Interviewer: What surface of the target does the binder cover?

Designer: A mostly helical face of a bacterial DUF2799 domain-containing protein, where exposed hydrophobic side chains lie among polar ones and neighbouring loops. All structures and effects here come from computation, not experiment.

Interviewer: The target sequence is: MRKQKHSIVMGLSLIAFCGIAHAGDWQNSWSSEKGSAAQRCAKTFDNYQLQAVCMDNEKDGYHTMQGNFGLPISVAAKAKSRCARTFDQFQLQAVCMQNEKDGYDKMQNY

The starting nanobody is: QVQLVETGGGLVQAGGSLRLSCVASGGISNIYFMGWFRQAPGKERDFVAGIFWFKGGPYYQDSVKGRFTISRDNAKNTVYLQMNSLKPEDTAVYYCKAVILDPELPGRTYDVWGRGTLVTVSS

A model of the two together, with the target as the first chain:
């Protein structure tokens, strides 16, 4: 009764991509990113109230990621790349960036 | 492995108060969310109150706003649920849930549930 065929891997590869939420990419528009953010929130929380809170946090994180956190532009760009590789969620990328800013400031004062 | 232990449940008269505690142990630096859910007999498990660990602000189901207060102790990786003005419809098993960030796979999370603590509110 194995309905799974070897060809499902080949014939369903595009469907698998469509069904998988990707990491938040702060360089894209919010309109292009909000669908994947919603998928991440829905995988994390099964009730709509928490999904909505999760999405509010993602939207706030996305907009925070548009700034440079008070860092020089090249420093911010490198830190954003590291934070985006570390966390899929925009909220956590923004937290990661605040920590990078705090660390950068501390290193400037040694 | 993260483990959750709930305490503080019991029997209380309507109008009374209880304080629930949930202590997380293990991979504690990776907590994304901690909160409380409840399940009354014959019903689905329903959200009560929660905290996104890095965002802070508490969130409540509408039916408990103004009566329940969630708080946390960052040093102890603990969340508390202060339940005031309890009603018979608050009777349920209360479960603590944590959503944990996987330290090895960026962006991956997994759920941990406590065993639950029974709250009975008599009329």
């Amino acid at each position: 009764m194995r309905k799974q065929k070897h060809s499902i891997v080949m014939g369903l590869s595009l469907i698998a991509f469509c069904g998988i939420a990707h990491a938040g990419d702060w360089q894209n528009s919010w309109s292009s990113e909000k669908g994947s953010a919603a998928q991440r929130c829905a995988k994390t929380f099964d009730n709509y109230q928490l999904q909505a809170v999760c999405m509010d946090n993602e939207k706030d994180g996305y907009h925070t990621m548009q700034g440079n956190f008070g860092l020089p532009i090249s420093v911010a760009a490198k830190a954003k790349s590291r934070c985006a590789r570390t966390f899929d969620q925009f909220q956590l990328q923004a937290v990661c960036m605040q920590n990078e800013k705090d660390g950068y400031d501390k290193m400037q004062n040694y | 492995q993260v483990q959750l232990v709930e305490t503080g449940g019991g029997l209380v008269q309507a109008g009374g108060s209880l304080r629930l505690s949930c202590v997380a142990s293990g991979g504690i630096s990776n907590i994304y969310f901690m909160g409380w859910f409840r399940q009354a007999p014959g019903k689905e498990r329903d959200f009560v109150a929660g905290i996104f660990w890095f965002k802070g602000g508490p969130y409540y189901q509408d039916s408990v706003k103004g009566r329940f207060t969630i708080s946390r102790d960052n040093a102890k990786n603990t969340v508390y649920l202060q339940m005031n003005s309890l009603k018979p419809e608050d009777t349920a098993v209360y479960y603590c849930k944590a959503v944990i960030l996987d330290p090895e796979l960026p962006g991956r999370t997994y759920d941990v549930w406590g065993r639950g603590t029974l709250v009975t509110v008599s009329s």

Numbering is sequential along each chain, and each trial is compared with the parent sequence, the best so far. True or false: Gly107 to Tyr, in CDR3, weakens predicted binding.

Designer: False; it barely shifts. A backbone hydrogen bond to the target's Gln89 gives way to packing against its Asp88, apparently an even trade. Glycine stays.

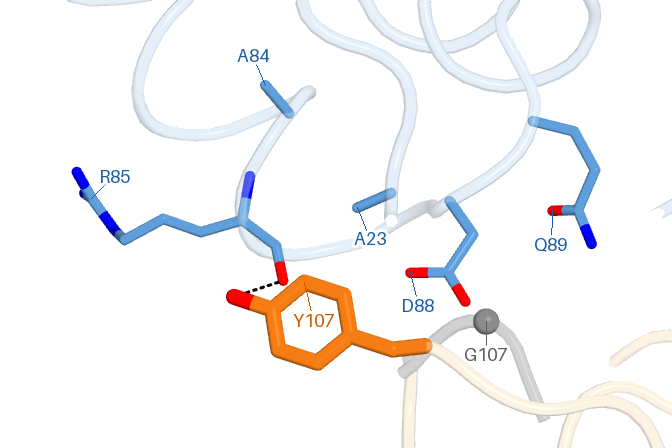
Gly107 to Tyr near the target's Asp88 and Gln89, with the old side chain gray, the new one orange and target residues blue. Here and below, any dashes link polar atoms that lie close in one sampled model; a bond that most other predictions lack is treated as absent in the text.

Interviewer: Is Phe52 to Gln, in CDR2, predicted to bind more strongly or more weakly?

Designer: More weakly. Phenylalanine rests against the target's Phe45 and Val53, a greasy patch that probably suits a polar amide poorly. The variant cannot be placed reliably, and Phe52 stays.

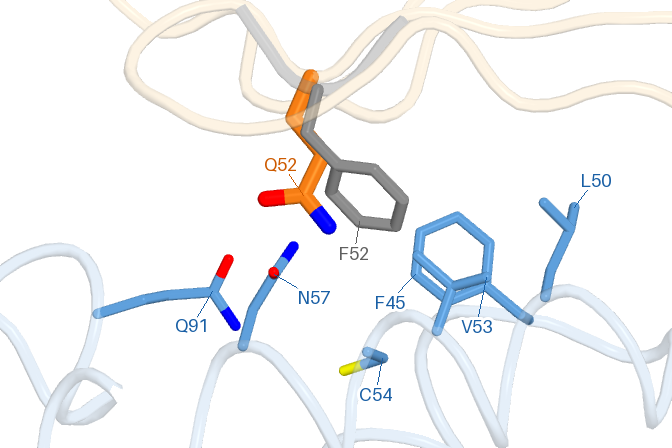
Phe52 to Gln near the target's Phe45, Leu50 and Val53.

Interviewer: Does Lys55 to Arg, in CDR2, favour predicted binding or disfavour it?

Designer: Favours it, so it is kept. Lysine touches the target's Asn57 and forms a salt bridge with Asp60. Arginine loses that bridge but keeps Asn57 and reaches Gln91, hydrogen bonding to its backbone. Its longer reach may be what helps.

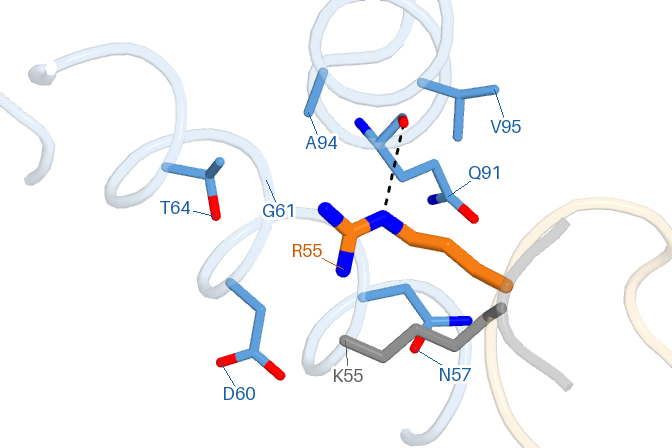
Lys55 to Arg near the target's Asn57, Asp60 and Gln91.

Interviewer: Your verdict on Tyr32 to Leu, in CDR1: help, hindrance or neither?

Designer: A predicted hindrance, so it is dropped. Tyrosine contacts the target's Thr44, Phe45 and Leu92 and hydrogen bonds to Gln91. Leucine cannot make that bond, which may matter in this parent, but no dependable pose emerges to show it.

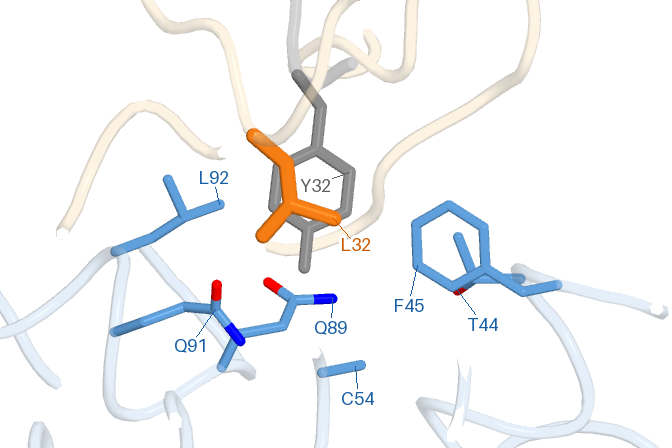
Tyr32 to Leu near the target's Phe45, Gln91 and Leu92.

Interviewer: True or false: combining Tyr32 to Leu, Phe54 to Tyr and Thr109 to Val weakens predicted binding.

Designer: False, it strengthens, and all three carry forward. Phe54 lay against the target's Leu92 and Val95; tyrosine, with its added hydroxyl, hydrogen bonds to Asp60, Thr64 and the backbone of Asp60 and Gly61. Leu32 meets the target's Phe45, Gln91 and Leu92, Val109 sits closer on Gln89, and the binder's Arg55 now pairs with the target's Asp60. Tyr54 is a plausible contributor, but nothing isolates it.

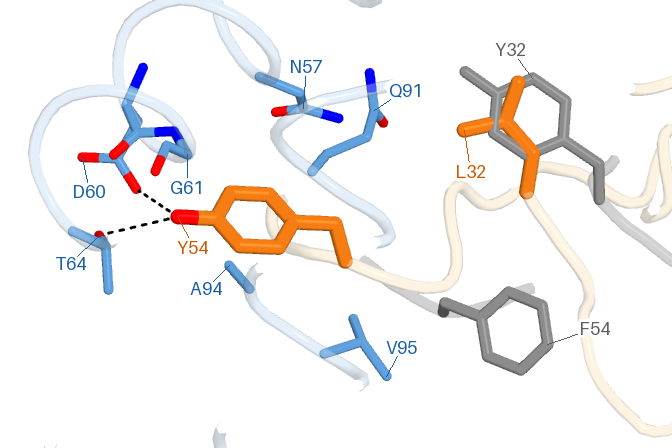
Phe54 to Tyr and Tyr32 to Leu, with the target's Asp60, Gly61, Thr64 and Gln91.

Interviewer: Is Trp53 to Ala, in CDR2, a stronger or weaker binder?

Designer: Stronger, by prediction, and it is kept. Tryptophan has no consistent target contact and alanine only grazes the target's Val95, so contacts don't explain the gain.

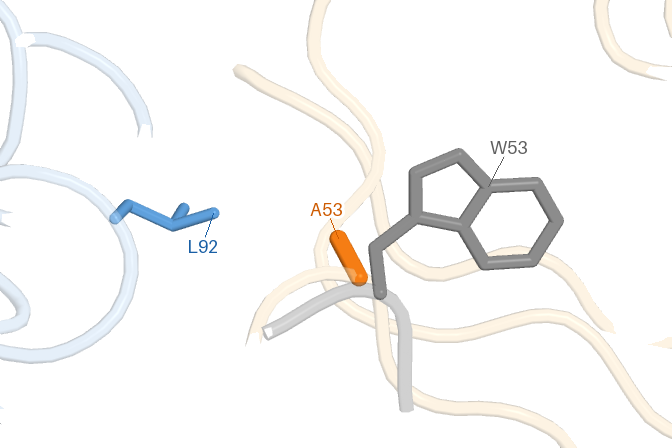
Trp53 to Ala near the target's Leu92.

Interviewer: Do Phe33 to Tyr, Lys97 to Gly and Pro106 to Lys together favour binding?

Designer: They are predicted to disfavour it heavily, so none is kept. In the parent, Phe33 covers the target's Phe45 and Leu50, Lys97 hydrogen bonds to the backbone of its Thr44, and Pro106 brushes its Asp88. The variant has no trustworthy pose, and the blame cannot be divided.

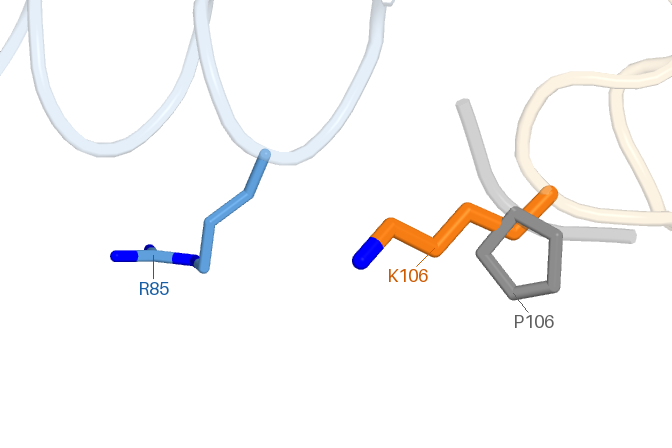
Pro106 to Lys near the target's Arg85.

Interviewer: What is your verdict on Ile31 to Ser, in CDR1?

Designer: A predicted help, and it joins the parent sequence. Either side chain only skims the target's Leu92, so the contacts offer no clear reason.

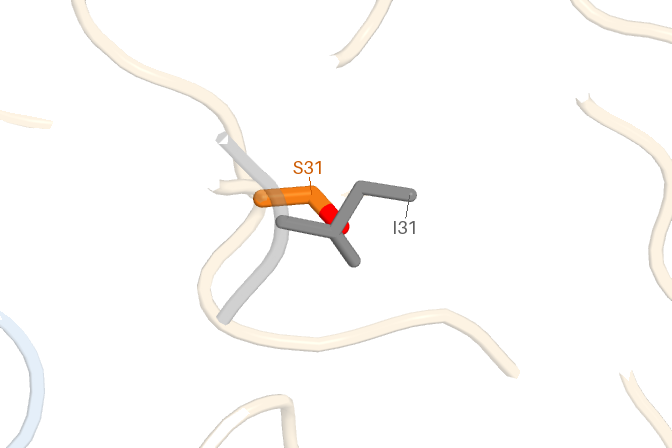
Ile31 to Ser, with no target residue close enough to draw.

Interviewer: True or false: Leu32 to Glu weakens predicted binding.

Designer: True, so leucine stays. Glutamate keeps contact with the target's Leu92 but loses Gln91. A charged carboxylate is probably costly beside this largely hydrophobic surface.

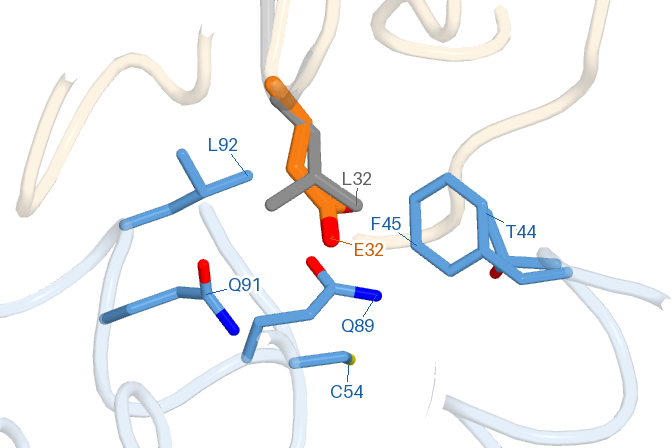
Leu32 to Glu near the target's Phe45, Gln91 and Leu92.

Interviewer: Is Phe33 to Met, in CDR1, stronger or weaker?

Designer: Neither; predicted binding is equivalent. Methionine covers the same Phe45 and Leu50 of the target, suggesting that hydrophobic bulk matters more than a ring. The parent keeps Phe33.

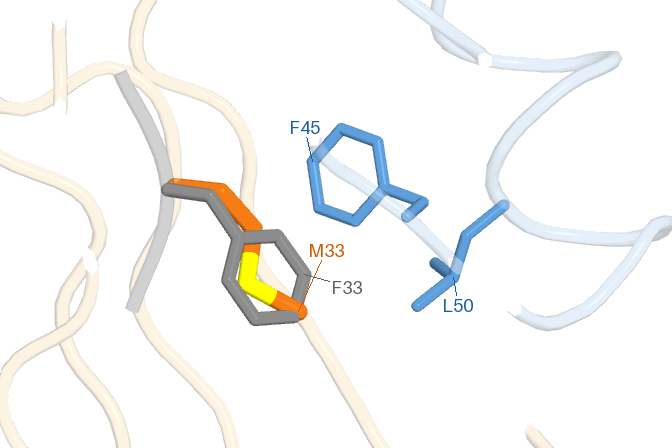
Phe33 to Met beside the target's Phe45 and Leu50.

Interviewer: Does Lys97 to Arg, in CDR3, favour or disfavour predicted binding?

Designer: Neither, it seems. Both donate a hydrogen bond to the backbone of the target's Thr44, and arginine's added contact with Phe45 brings no evident gain. Lysine stays.

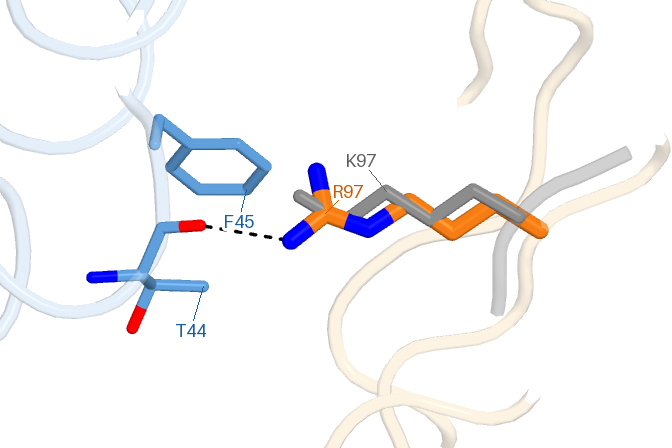
Lys97 to Arg beside the target's Thr44 and Phe45.

Interviewer: And your verdict on Phe52 to Tyr, Leu101 to Arg and Glu104 to Ala together?

Designer: A predicted hindrance, so they are dropped. Tyr52 keeps the ring's contacts and hydrogen bonds to the backbone of the target's Leu50. Arg101 retains contact with the target's Phe87 and bonds to the backbone of Thr86, while position 104 stays out of steady contact. Burying polar groups may cost more than these bonds repay, though no single mutation can be blamed.

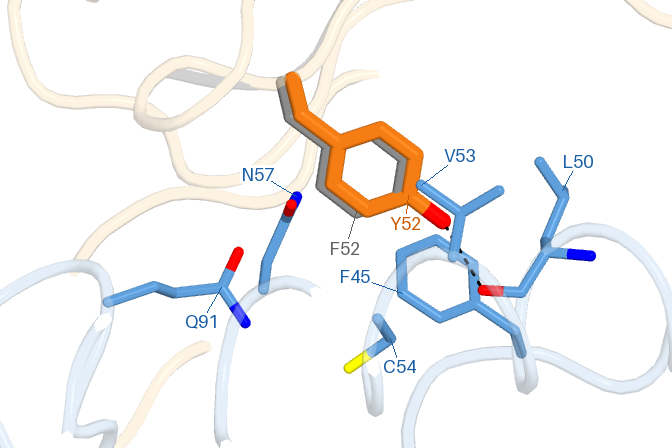
Phe52 to Tyr near the target's Phe45, Leu50, Val53 and Cys54.

Interviewer: True or false: Leu105 to Glu, in CDR3, weakens predicted binding.

Designer: False; it hardly moves. Neither residue touches the target consistently, which probably explains the tolerance. The parent is unchanged.

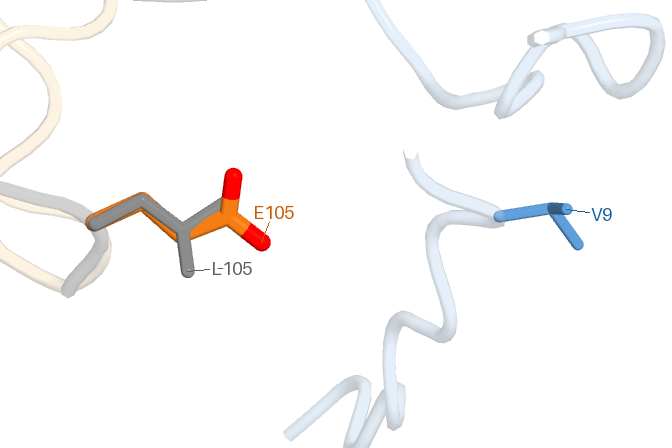
Leu105 to Glu near the target's Val9.

Interviewer: With Ala53 to Leu, Tyr54 to Lys and Gly107 to Met, is the binder stronger or weaker?

Designer: Much weaker, by prediction, and all are discarded. In the parent, Ala53 grazes the target's Leu92 and Val95, Tyr54 bonds to its Asp60, Gly61 and Thr64, and Gly107 pairs backbone to backbone with its Asp88. Losing the tyrosine is a likely suspect, but the pose is uncertain and the mutations come together.

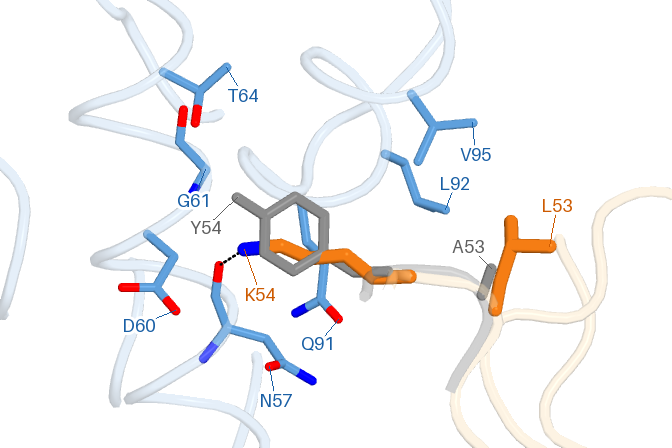
Tyr54 to Lys and Ala53 to Leu near the target's Asp60, Thr64, Leu92 and Val95.

Interviewer: Does Arg108 to Ile, in CDR3, favour binding or disfavour it?

Designer: It disfavours predicted binding, so arginine stays. A salt bridge with the target's Asp88 shrinks to a faint touch. That need not be the whole cause, since a branched hydrophobic side chain may itself suit this spot poorly.

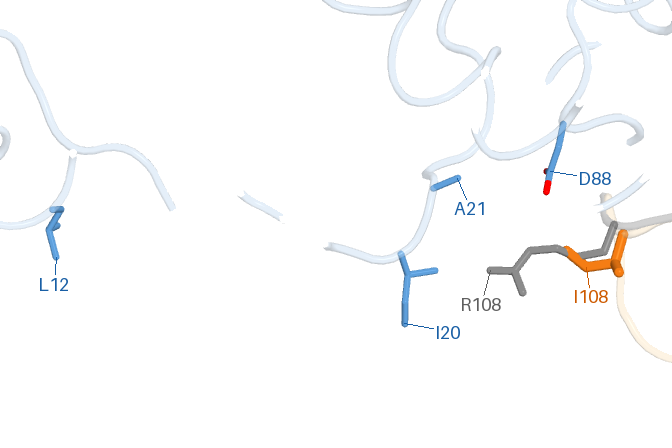
Arg108 to Ile near the target's Ile20, Ala21 and Asp88.

Interviewer: Help, hindrance or neither: Asn30 to Gly with Pro58 to Thr?

Designer: A predicted help, and both are kept. Position 30 loosens its contact with the target's Phe87, position 58 has no steady contact either way, and the binder's Leu32 regains the target's Phe45. Added loop flexibility might contribute, but neither mutation is isolated.

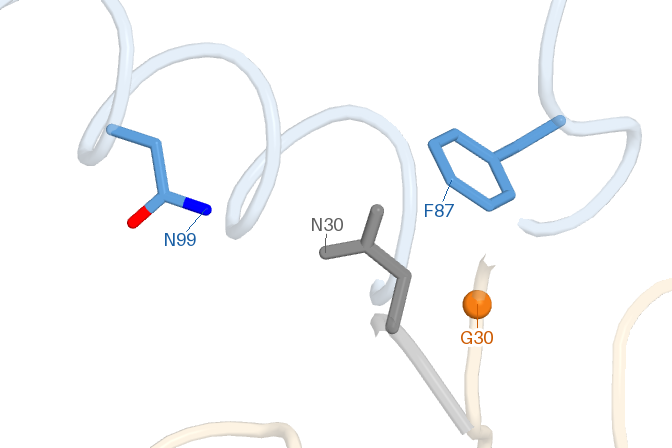
Asn30 to Gly near the target's Phe87 and Asn99.

Interviewer: True or false: Arg108 to Ala weakens predicted binding.

Designer: False; it is about level, and the parent stands. Alanine gives up the bridge to the target's Asp88 but also removes a positive charge near its Lys43. These may offset each other, so the bridge looks dispensable in this parent.

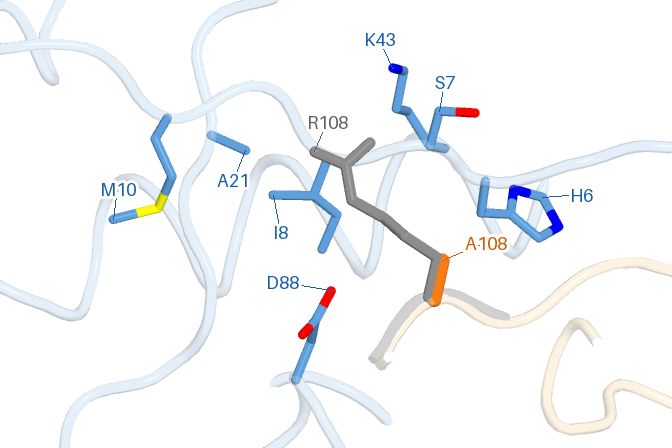
Arg108 to Ala near the target's Lys43 and Asp88.

Interviewer: Which design is best overall?

Designer: The one carrying Gly30, Ser31, Leu32, Ala53, Tyr54, Arg55, Thr58 and Val109. It is predicted to bind far better than the start, with a confidently modelled interface.

Its sequence is: QVQLVETGGGLVQAGGSLRLSCVASGGISGSLFMGWFRQAPGKERDFVAGIFAYRGGTYYQDSVKGRFTISRDNAKNTVYLQMNSLKPEDTAVYYCKAVILDPELPGRVYDVWGRGTLVTVSS

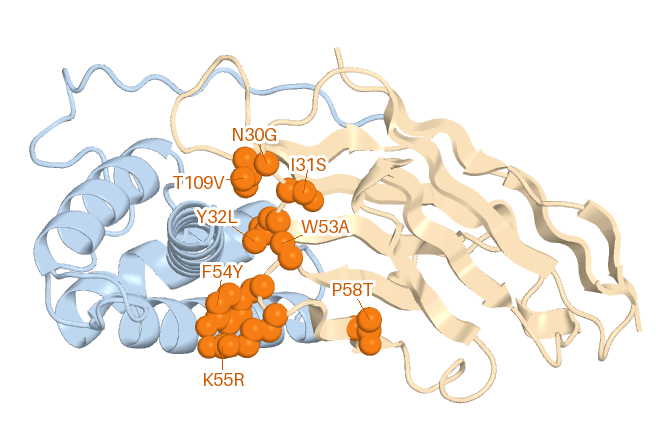
The final complex, with the target pale blue, the binder pale orange and side chains that differ from the start as orange spheres.

Interviewer: What does this target want from a binder?

Designer: The predictions favour hydrophobic cover over the target's Phe45, Leu50, Val53 and Leu92. The binder supplies it with Leu32, Phe or Met at 33, and Phe52, supported by Phe37, Phe47 and Tyr59. Beside that patch, they favour hydrogen bonding to the target's Asp60 and Thr64, supplied by the binder's Tyr54 and Arg55. Lys or Arg at binder position 97 can reach the backbone of the target's Thr44, and small residues suit binder positions 31 and 53.

They argue against glutamine at binder position 52, glutamate at 32 and isoleucine at 108, and against assuming that extra hydrogen bonds make a better design.